# Mutating a minibinder against a DUF1462 family protein

The target is a DUF1462 family protein from Thermicanus.

Target sequence: MKPLEIIVIGSENYCATCIGAPSSRETASWLQSALSRRYDPSQFFVRYIDMDSVSGEEGISFLKDIEGDPFYPVIVIGGRVVSEGPPSLKGLYQELEQVGLKAKQKTSLAGG

Starting binder sequence: SNARLIELAEEIRRYLDEMRRLIESGSLTEEARDELVDKIQDLLDEIRNDSEDPRAARRIYRYEKFMFELVLDELEAIEANN

Predicted complex (target, then binder):
């Protein structure tokens, strides 16, 4: 099995709380839920990286090509930044299906 | 400060919470959905057009728009299974 890794990068010190916006950790949780409605959970997993923690060292390479201050959350799929800031859900679904995820639904009953 | 933008975002979130509650209880009528969607869209437009702090407005807009899209996505999934 090769589940796709969807990385959500955030910073706990980011000014999101100053404007009442959800944290990047909350965004990761909500994406997990939304994706689980559309895709079998065996196909993917969502991983949150906090840039203010030890795990943030991994995030540095993903952010190196972003000019200026990042708009968190930053979403990474297949080693590539697909969104700086909250993503478009339709756009995210397109990215995932282009790399091979298959939406569940009524047609899968026939394909079975 | 960004007090007005925060108030608009909080009002959007109250409507989103109500919309989610109605979706999950199976009580969301087409009329209520249309009214809630219109109110949320009007508030999003107000955020987008806020000239006092355009950078904060753009960032808040993207967060609130994303949360709105999440609620609409949940509704579409439930209707597809109906």
């Amino acid at each position: 099995m090769k589940p796709l890794e969807i990385i959500v990068i955030g910073s706990e010190n980011y000014c999101a709380t100053c404007i009442g916006a959800p944290s990047s950790r909350e965004t990761a949780s909500w994406l997990q839920s939304a994706l689980s409605r559309r895709y079998d959970p065996s196909q993917f997993f969502v991983r949150y990286i906090d840039m203010d923690s030890v795990s943030g060292e991994e995030g540095i390479s993903f952010l190196k090509d972003i000019e200026g201050d990042p708009f968190y959350p930053v979403i990474v799929i297949g080693g590539r930044v697909v969104s700086e800031g909250p993503p478009s859900l339709k756009g995210l679904y397109q990215e995932l299906e282009q790399v091979g995820l298959k939406a569940k639904q009524k047609t899968s009953l026939a394909g079975g | 400060s960004n007090a007005r933008l925060i108030e608009l975002a909080e009002e959007i979130r109250r409507y989103l919470d109500e919309m989610r509650r109605l979706i999950e209880s199976g009580s969301l009528t087409e009329e209520a959905r249309d009214e809630l969607v219109d109110k949320i869209q009007d508030l999003l437009d107000e955020i987008r057009n806020d000239s006092e702090d355009p950078r904060a407005a753009r960032r808040i807009y993207r967060y609130e728009k994303f949360m709105f899209e999440l609620v609409l996505d949940e509704l579409e999934a439930i209707e597809a299974n109906n």

All structures and binding effects described here are computed predictions, not experimental results.

## I6→R / L70→V / D73→P

What do these three mutations do to the starting binder, the first reference? The variant scores far below it. R6 and V70 keep their predecessors' partners, but P73 gives up the salt bridge to target R37 and the contacts with target L89 and Y93. Proline may also distort the binder's helix 3, though its effect is not isolated.

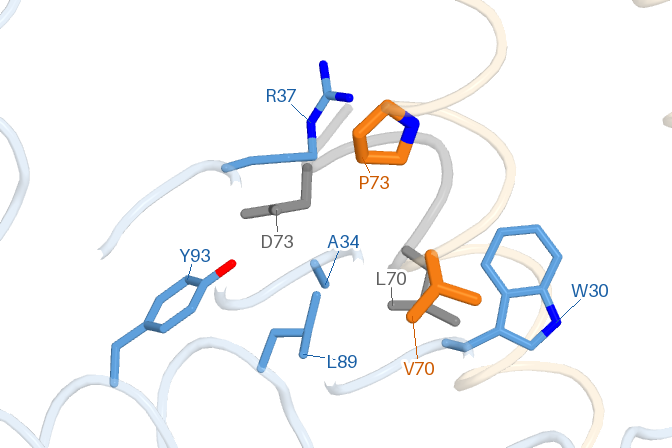
L70→V / D73→P near target W30, R37 and L89, with old side chains gray, new ones orange and target residues blue. In every panel, a dashed line is a polar contact in that particular model; the text counts only contacts that most of the models share.

## R59→V / R62→Y / D73→W / E74→S

Can four charged residues on helix 3 become neutral? The change is predicted to be severely damaging. The binder can no longer be placed reliably, so its new contacts are unknown. Removing the arginines' hydrogen bonds and the salt bridge to target R37 is a plausible cause.

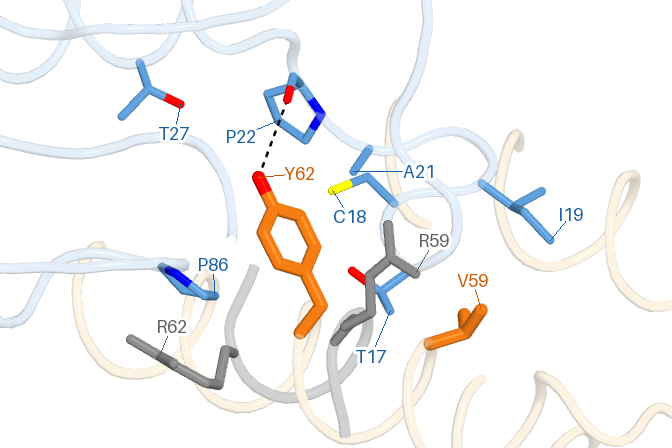
R62→Y / R59→V with target T17, I19 and P86.

## I6→T / R59→G / R62→N / A77→H

What if three side chains shrink and one grows? This variant ranks far worse. G59 lets go of target Y14 and F71, and N62 lacks arginine's hydrogen bonds to the backbone of target E84 and P86. T6 still meets target I19 and H77 rests against target R37, apparently too little to compensate.

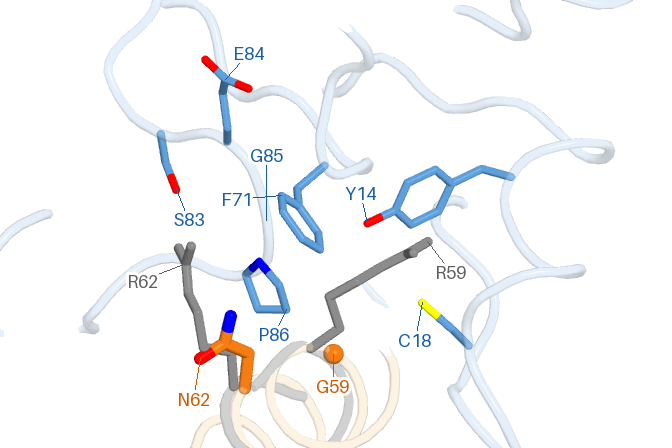
R62→N / R59→G beside target Y14, F71, E84 and P86.

## R13→N / Y63→T / L70→M

How does the binder fare with two smaller polar residues and a methionine? It comes out ahead in the prediction and becomes the reference. T63 only grazes the surface that tyrosine covered, N13 hydrogen-bonds to the target backbone at I19 instead of G20, and M70 lies against target P22 and W30.

The binder shifts, adding hydrogen bonds from R59 to the backbone of target D69 and from R62 to target S83. Losing the bulky ring may let helix 3 settle better, but no mutation can be credited alone.

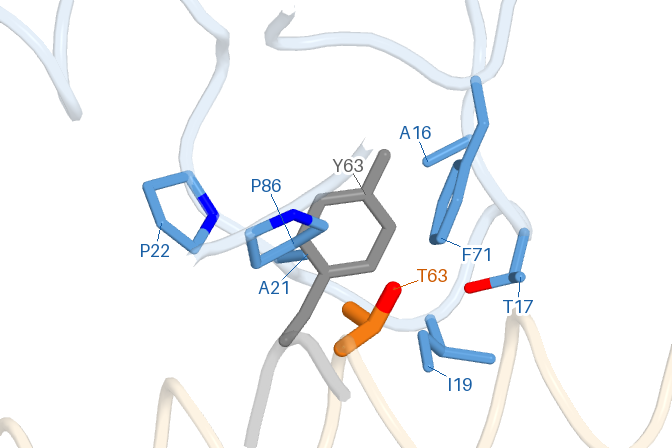
Y63→T among target A21, P22, F71 and P86.

## E64→H / F66→I / A80→P

What follows from placing histidine, isoleucine and proline along helix 3? The variant scores far below the new reference. F66 spans target T27, W30, P86 and P87, whereas I66 reaches only W30 and P86, suggesting that this patch suits a broad ring. Binder positions 64 and 80 have little contact to lose, although proline could fray the helix end.

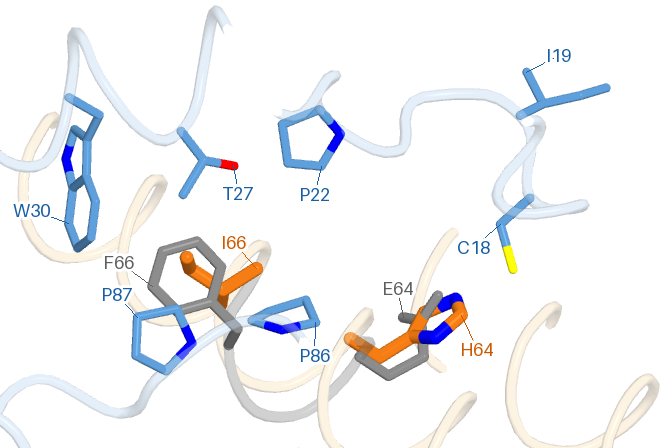
F66→I / E64→H near target I19, T27, W30 and P87.

## R62→K / M67→A / E69→L / E76→D

Can lysine stand in for R62 alongside three other mutations? The combination ranks worse. K62 keeps the hydrogen bond to target E84 but not those to S83 and P86, probably because one amine cannot span the acceptors that arginine's guanidinium reaches. A67 also loses target A21, and L69 drops the hydrogen bond to the backbone of target L89.

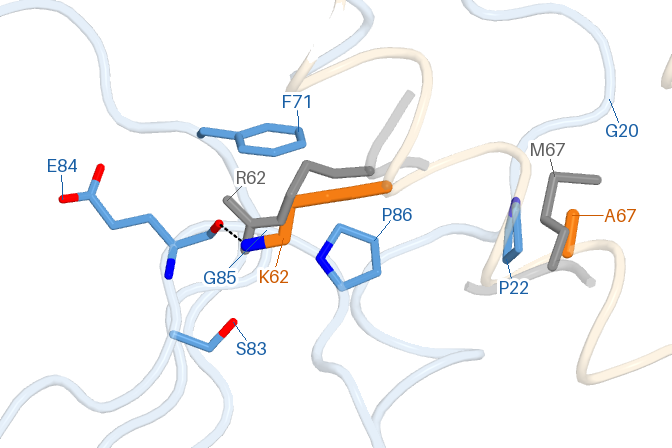
R62→K / M67→A with target P22, S83, E84 and P86.

## A9→V / R62→G / A80→D

What if R62 loses its side chain while two alanines grow? The set is predicted to be damaging. G62 makes none of arginine's hydrogen bonds, and V9 leaves target I19. D80 gains a salt bridge to target R37, but any benefit seems outweighed by these losses.

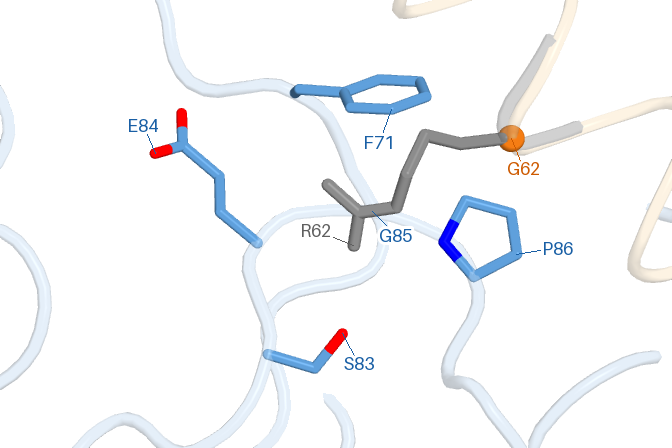
R62→G beside target F71, S83, E84 and P86.

## E30→P / D42→A / E64→Q / A80→E

What comes of removing three acidic residues and adding one at position 80? The variant scores above the reference and replaces it. Q64 hydrogen-bonds to the backbone of target I19, its amide offering a donor that glutamate lacks, and E80 forms a salt bridge with target R37. Either could contribute. P30 and A42, on helix 2, make no lasting target contact, though indirect effects are possible.

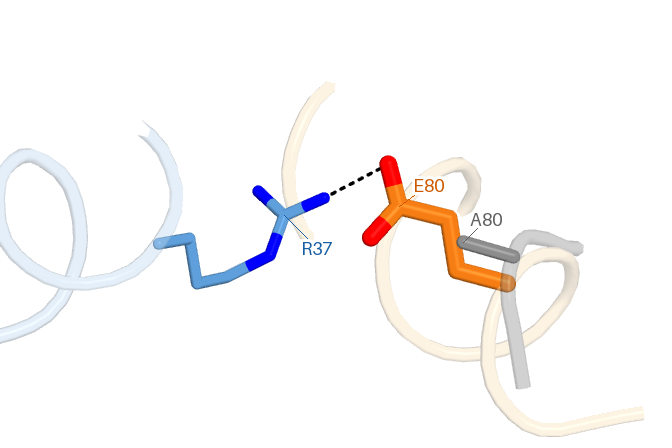
A80→E with target R37.

## A56→Y / R59→Y / D73→F / E80→Y

How do four new aromatic rings suit helix 3? The variant falls far behind in the prediction. Y56 and Y59 meet target F71, and F73 covers target W30, A34, R37 and L89. However, the salt bridges to target D69 and R37 disappear, suggesting that added packing does not replace charge pairing at both ends of the helix.

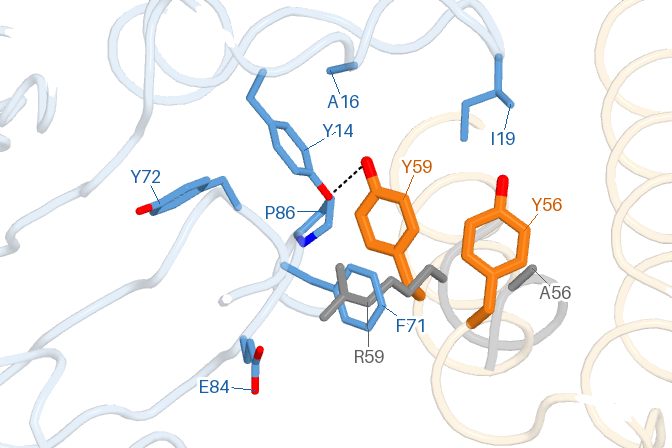
R59→Y / A56→Y near target Y14 and F71.

## N13→D / I60→A / D73→I / E80→A

What if positions 73 and 80 turn nonpolar, 13 turns acidic and 60 shrinks? The result ranks worse. I73 sits against target W30 and L89, but neither it nor A80 can pair with the charge of target R37, a likely cost. D13 also loses the hydrogen bond to target I19, and A60 merely brushes target T17.

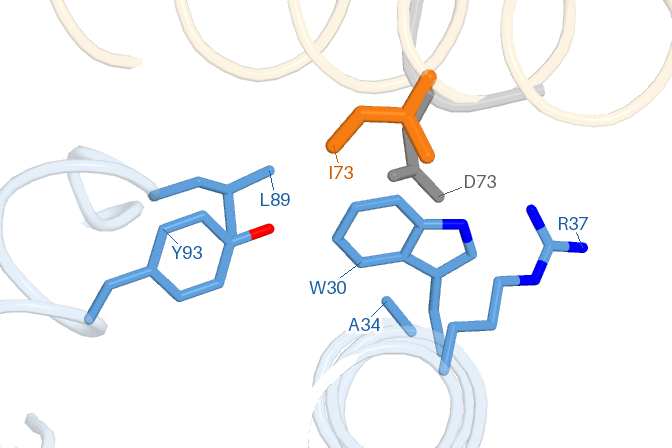
D73→I among target W30, R37 and L89.

## R62→K / T63→L / E69→P / A77→L

How does lysine at 62 fare with two leucines and a proline? Together they are predicted to be strongly damaging. L63 gains packing against target A21, F71 and P86, but K62 again makes fewer hydrogen bonds, P69 loses target L89, and L77 loses target R37. A proline within helix 3 probably adds strain.

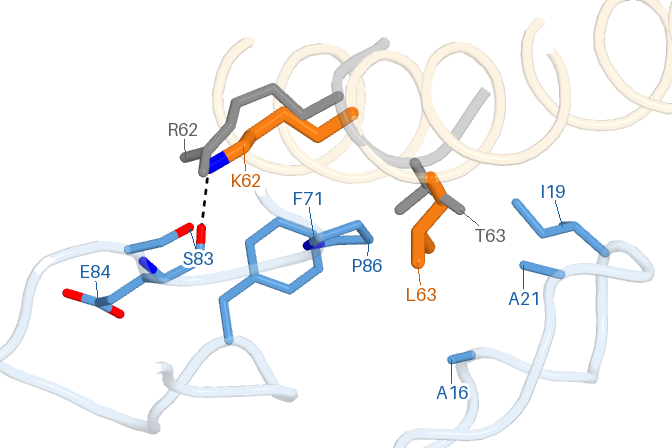
R62→K / T63→L beside target A21, F71, E84 and P86.

## R59→K / Q64→D / F66→H / E80→D

What happens when two charge-preserving swaps join aspartate at 64 and histidine at 66? The variant scores far below the reference. Binder K59 and R55 no longer pair with target D69, and D64 loses the hydrogen bond to target I19, while D80 still pairs with target R37. H66 keeps phenylalanine's partners and adds a hydrogen bond to target T27, but burying a more polar ring may be costly.

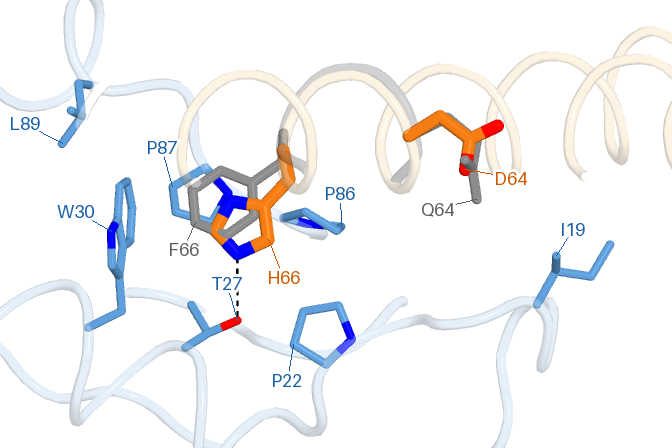
F66→H / Q64→D with target I19, T27, W30 and P86.

## R62→L / D73→P / E76→K

What is the effect of removing two charges and reversing a third? This variant comes out behind in the prediction. L62 retains only the packing against target F71, and target R37 loses its salt bridges to binder positions 73 and 80. K76 finds no stable partner. The lost polar contacts offer a likely explanation.

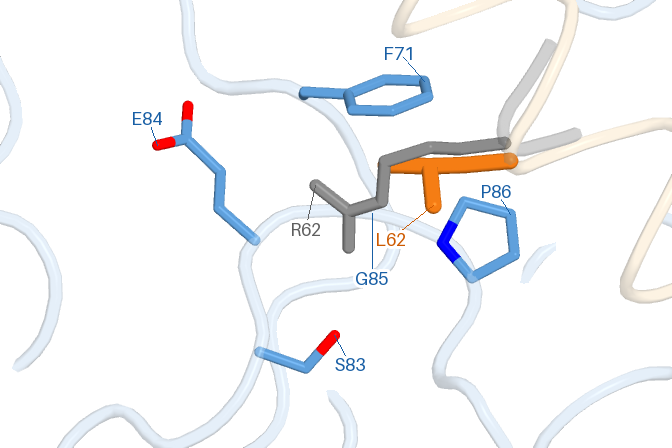
R62→L near target F71, S83 and E84.

## D53→E / D73→V / A77→E

Can a negative charge move from 73 to 77, alongside a conservative loop mutation? The move is predicted to be tolerated, ranking about level, and the reference stays. V73 still touches target W30, while E77, one helical turn along, takes up the salt bridge to target R37. The exact source of that charge therefore seems flexible. E53 stays out of contact.

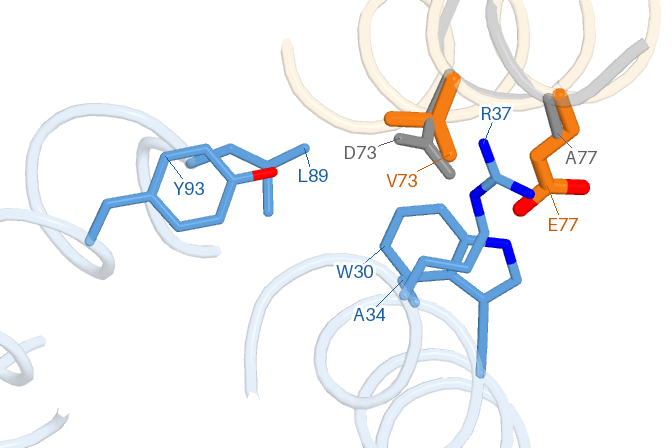
D73→V / A77→E beside target W30 and R37.

## R55→K / R62→S / M67→Y / E69→M

What if two arginines shorten while tyrosine and methionine enter at 67 and 69? The variant ranks far worse. S62 loses the hydrogen bonds to target S83, E84 and P86, K55 scarcely reaches target D69, and binder E80 no longer pairs with target R37. New packing by Y67 on target P22 and M69 on target W30 appears insufficient to offset this.

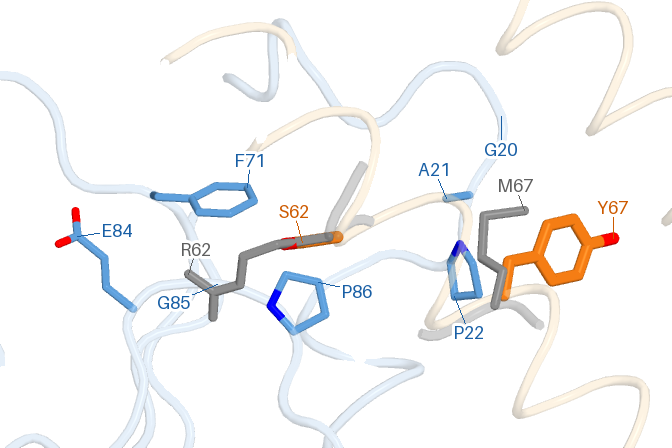
R62→S / M67→Y with target A21, P22, F71 and E84.

## R55→Q / R59→K / I60→A / E69→Q

How does lysine at 59 fare with two glutamines and an alanine? The variant scores about level with the reference, which is kept. The salt bridges to target D69 vanish, but binder Q69 adds contacts with target W30, P87 and S88, and helix 1 gains packing on target T17. These gains may balance the losses. The result also suggests that R59→K alone does not explain the earlier large drop in the variant containing it.

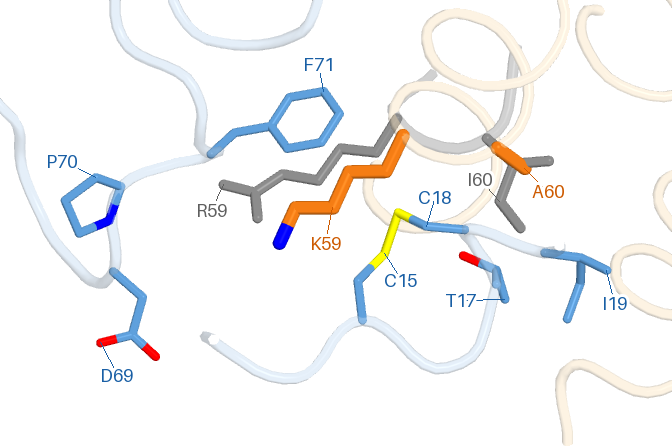
R59→K / I60→A near target C15, T17, D69 and F71.

## A9→P / R59→T / I60→M / E76→I

What does a proline in helix 1 do together with three mutations on helix 3? The combination lands far behind in the prediction. P9 and M60 both lose target I19, the salt bridges to target D69 go, and binder R62 loses its hydrogen bond to target S83. I76 adds no contact. Here little seems to compensate, and proline may disturb helix 1.

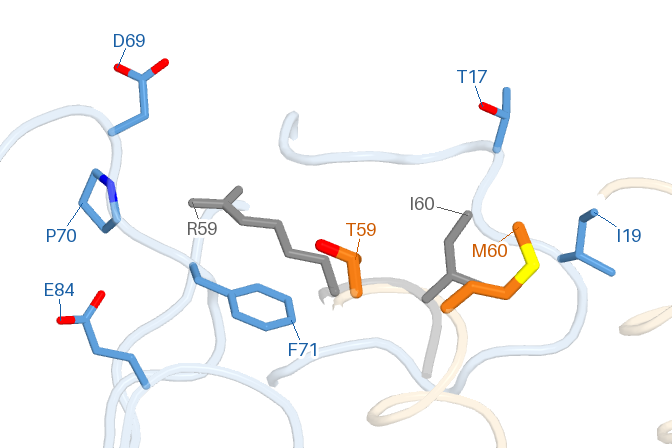
R59→T / I60→M beside target T17, I19, D69 and F71.

## R13→N / E30→P / D42→A / Y63→T / E64→Q / L70→M / A80→E

The best design overall carries these seven mutations from the two accepted variants. It ranks far better than the starting binder, and its interface is predicted with confidence.

Final binder sequence: SNARLIELAEEINRYLDEMRRLIESGSLTPEARDELVDKIQALLDEIRNDSEDPRAARRIYRTQKFMFEMVLDELEAIEENN

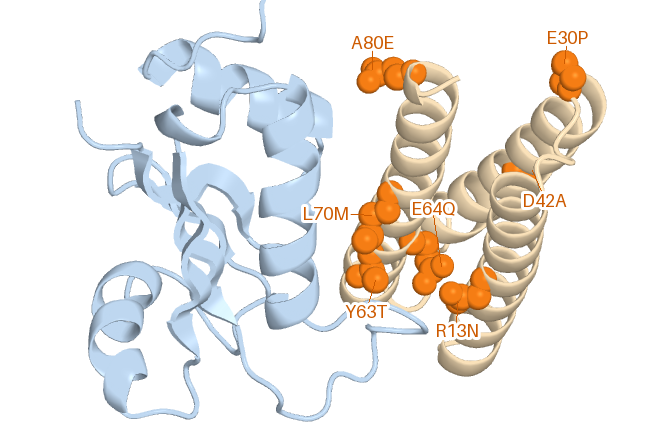
The final complex, with the target pale blue, the binder pale orange and side chains that differ from the start as orange spheres.

## What the predictions favor against this target

Helix 3 carries most of the modelled interface. Because every variant combines mutations, the preferences at individual positions are inferences.

The most consistent preference is for arginine at binder position 62, which hydrogen-bonds to target S83 and the backbone of E84 and P86. Every variant replacing it ranks worse, even with lysine. Nearby, the predictions favor a nonpolar ring at 66 against target T27, W30, P86 and P87. The best design surrounds it with a small threonine at 63 and flexible methionines at 67 and 70.

Target R37 appears to want acidic partners, supplied by binder D73 and E80, with glutamate at 77 an alternative to D73. Binder R55 and R59 pair with target D69, though they seem replaceable when other contacts grow. Glutamate or glutamine at binder position 69 hydrogen-bonds to the backbone of target L89. Target I19 takes nonpolar packing from binder I6, A9 and I60, and backbone hydrogen bonds from the amides of N13 and Q64.

The predictions argue against prolines within the two contacting helices, against leaving target R37 without an acidic partner, and against trading several polar contacts for hydrophobic bulk.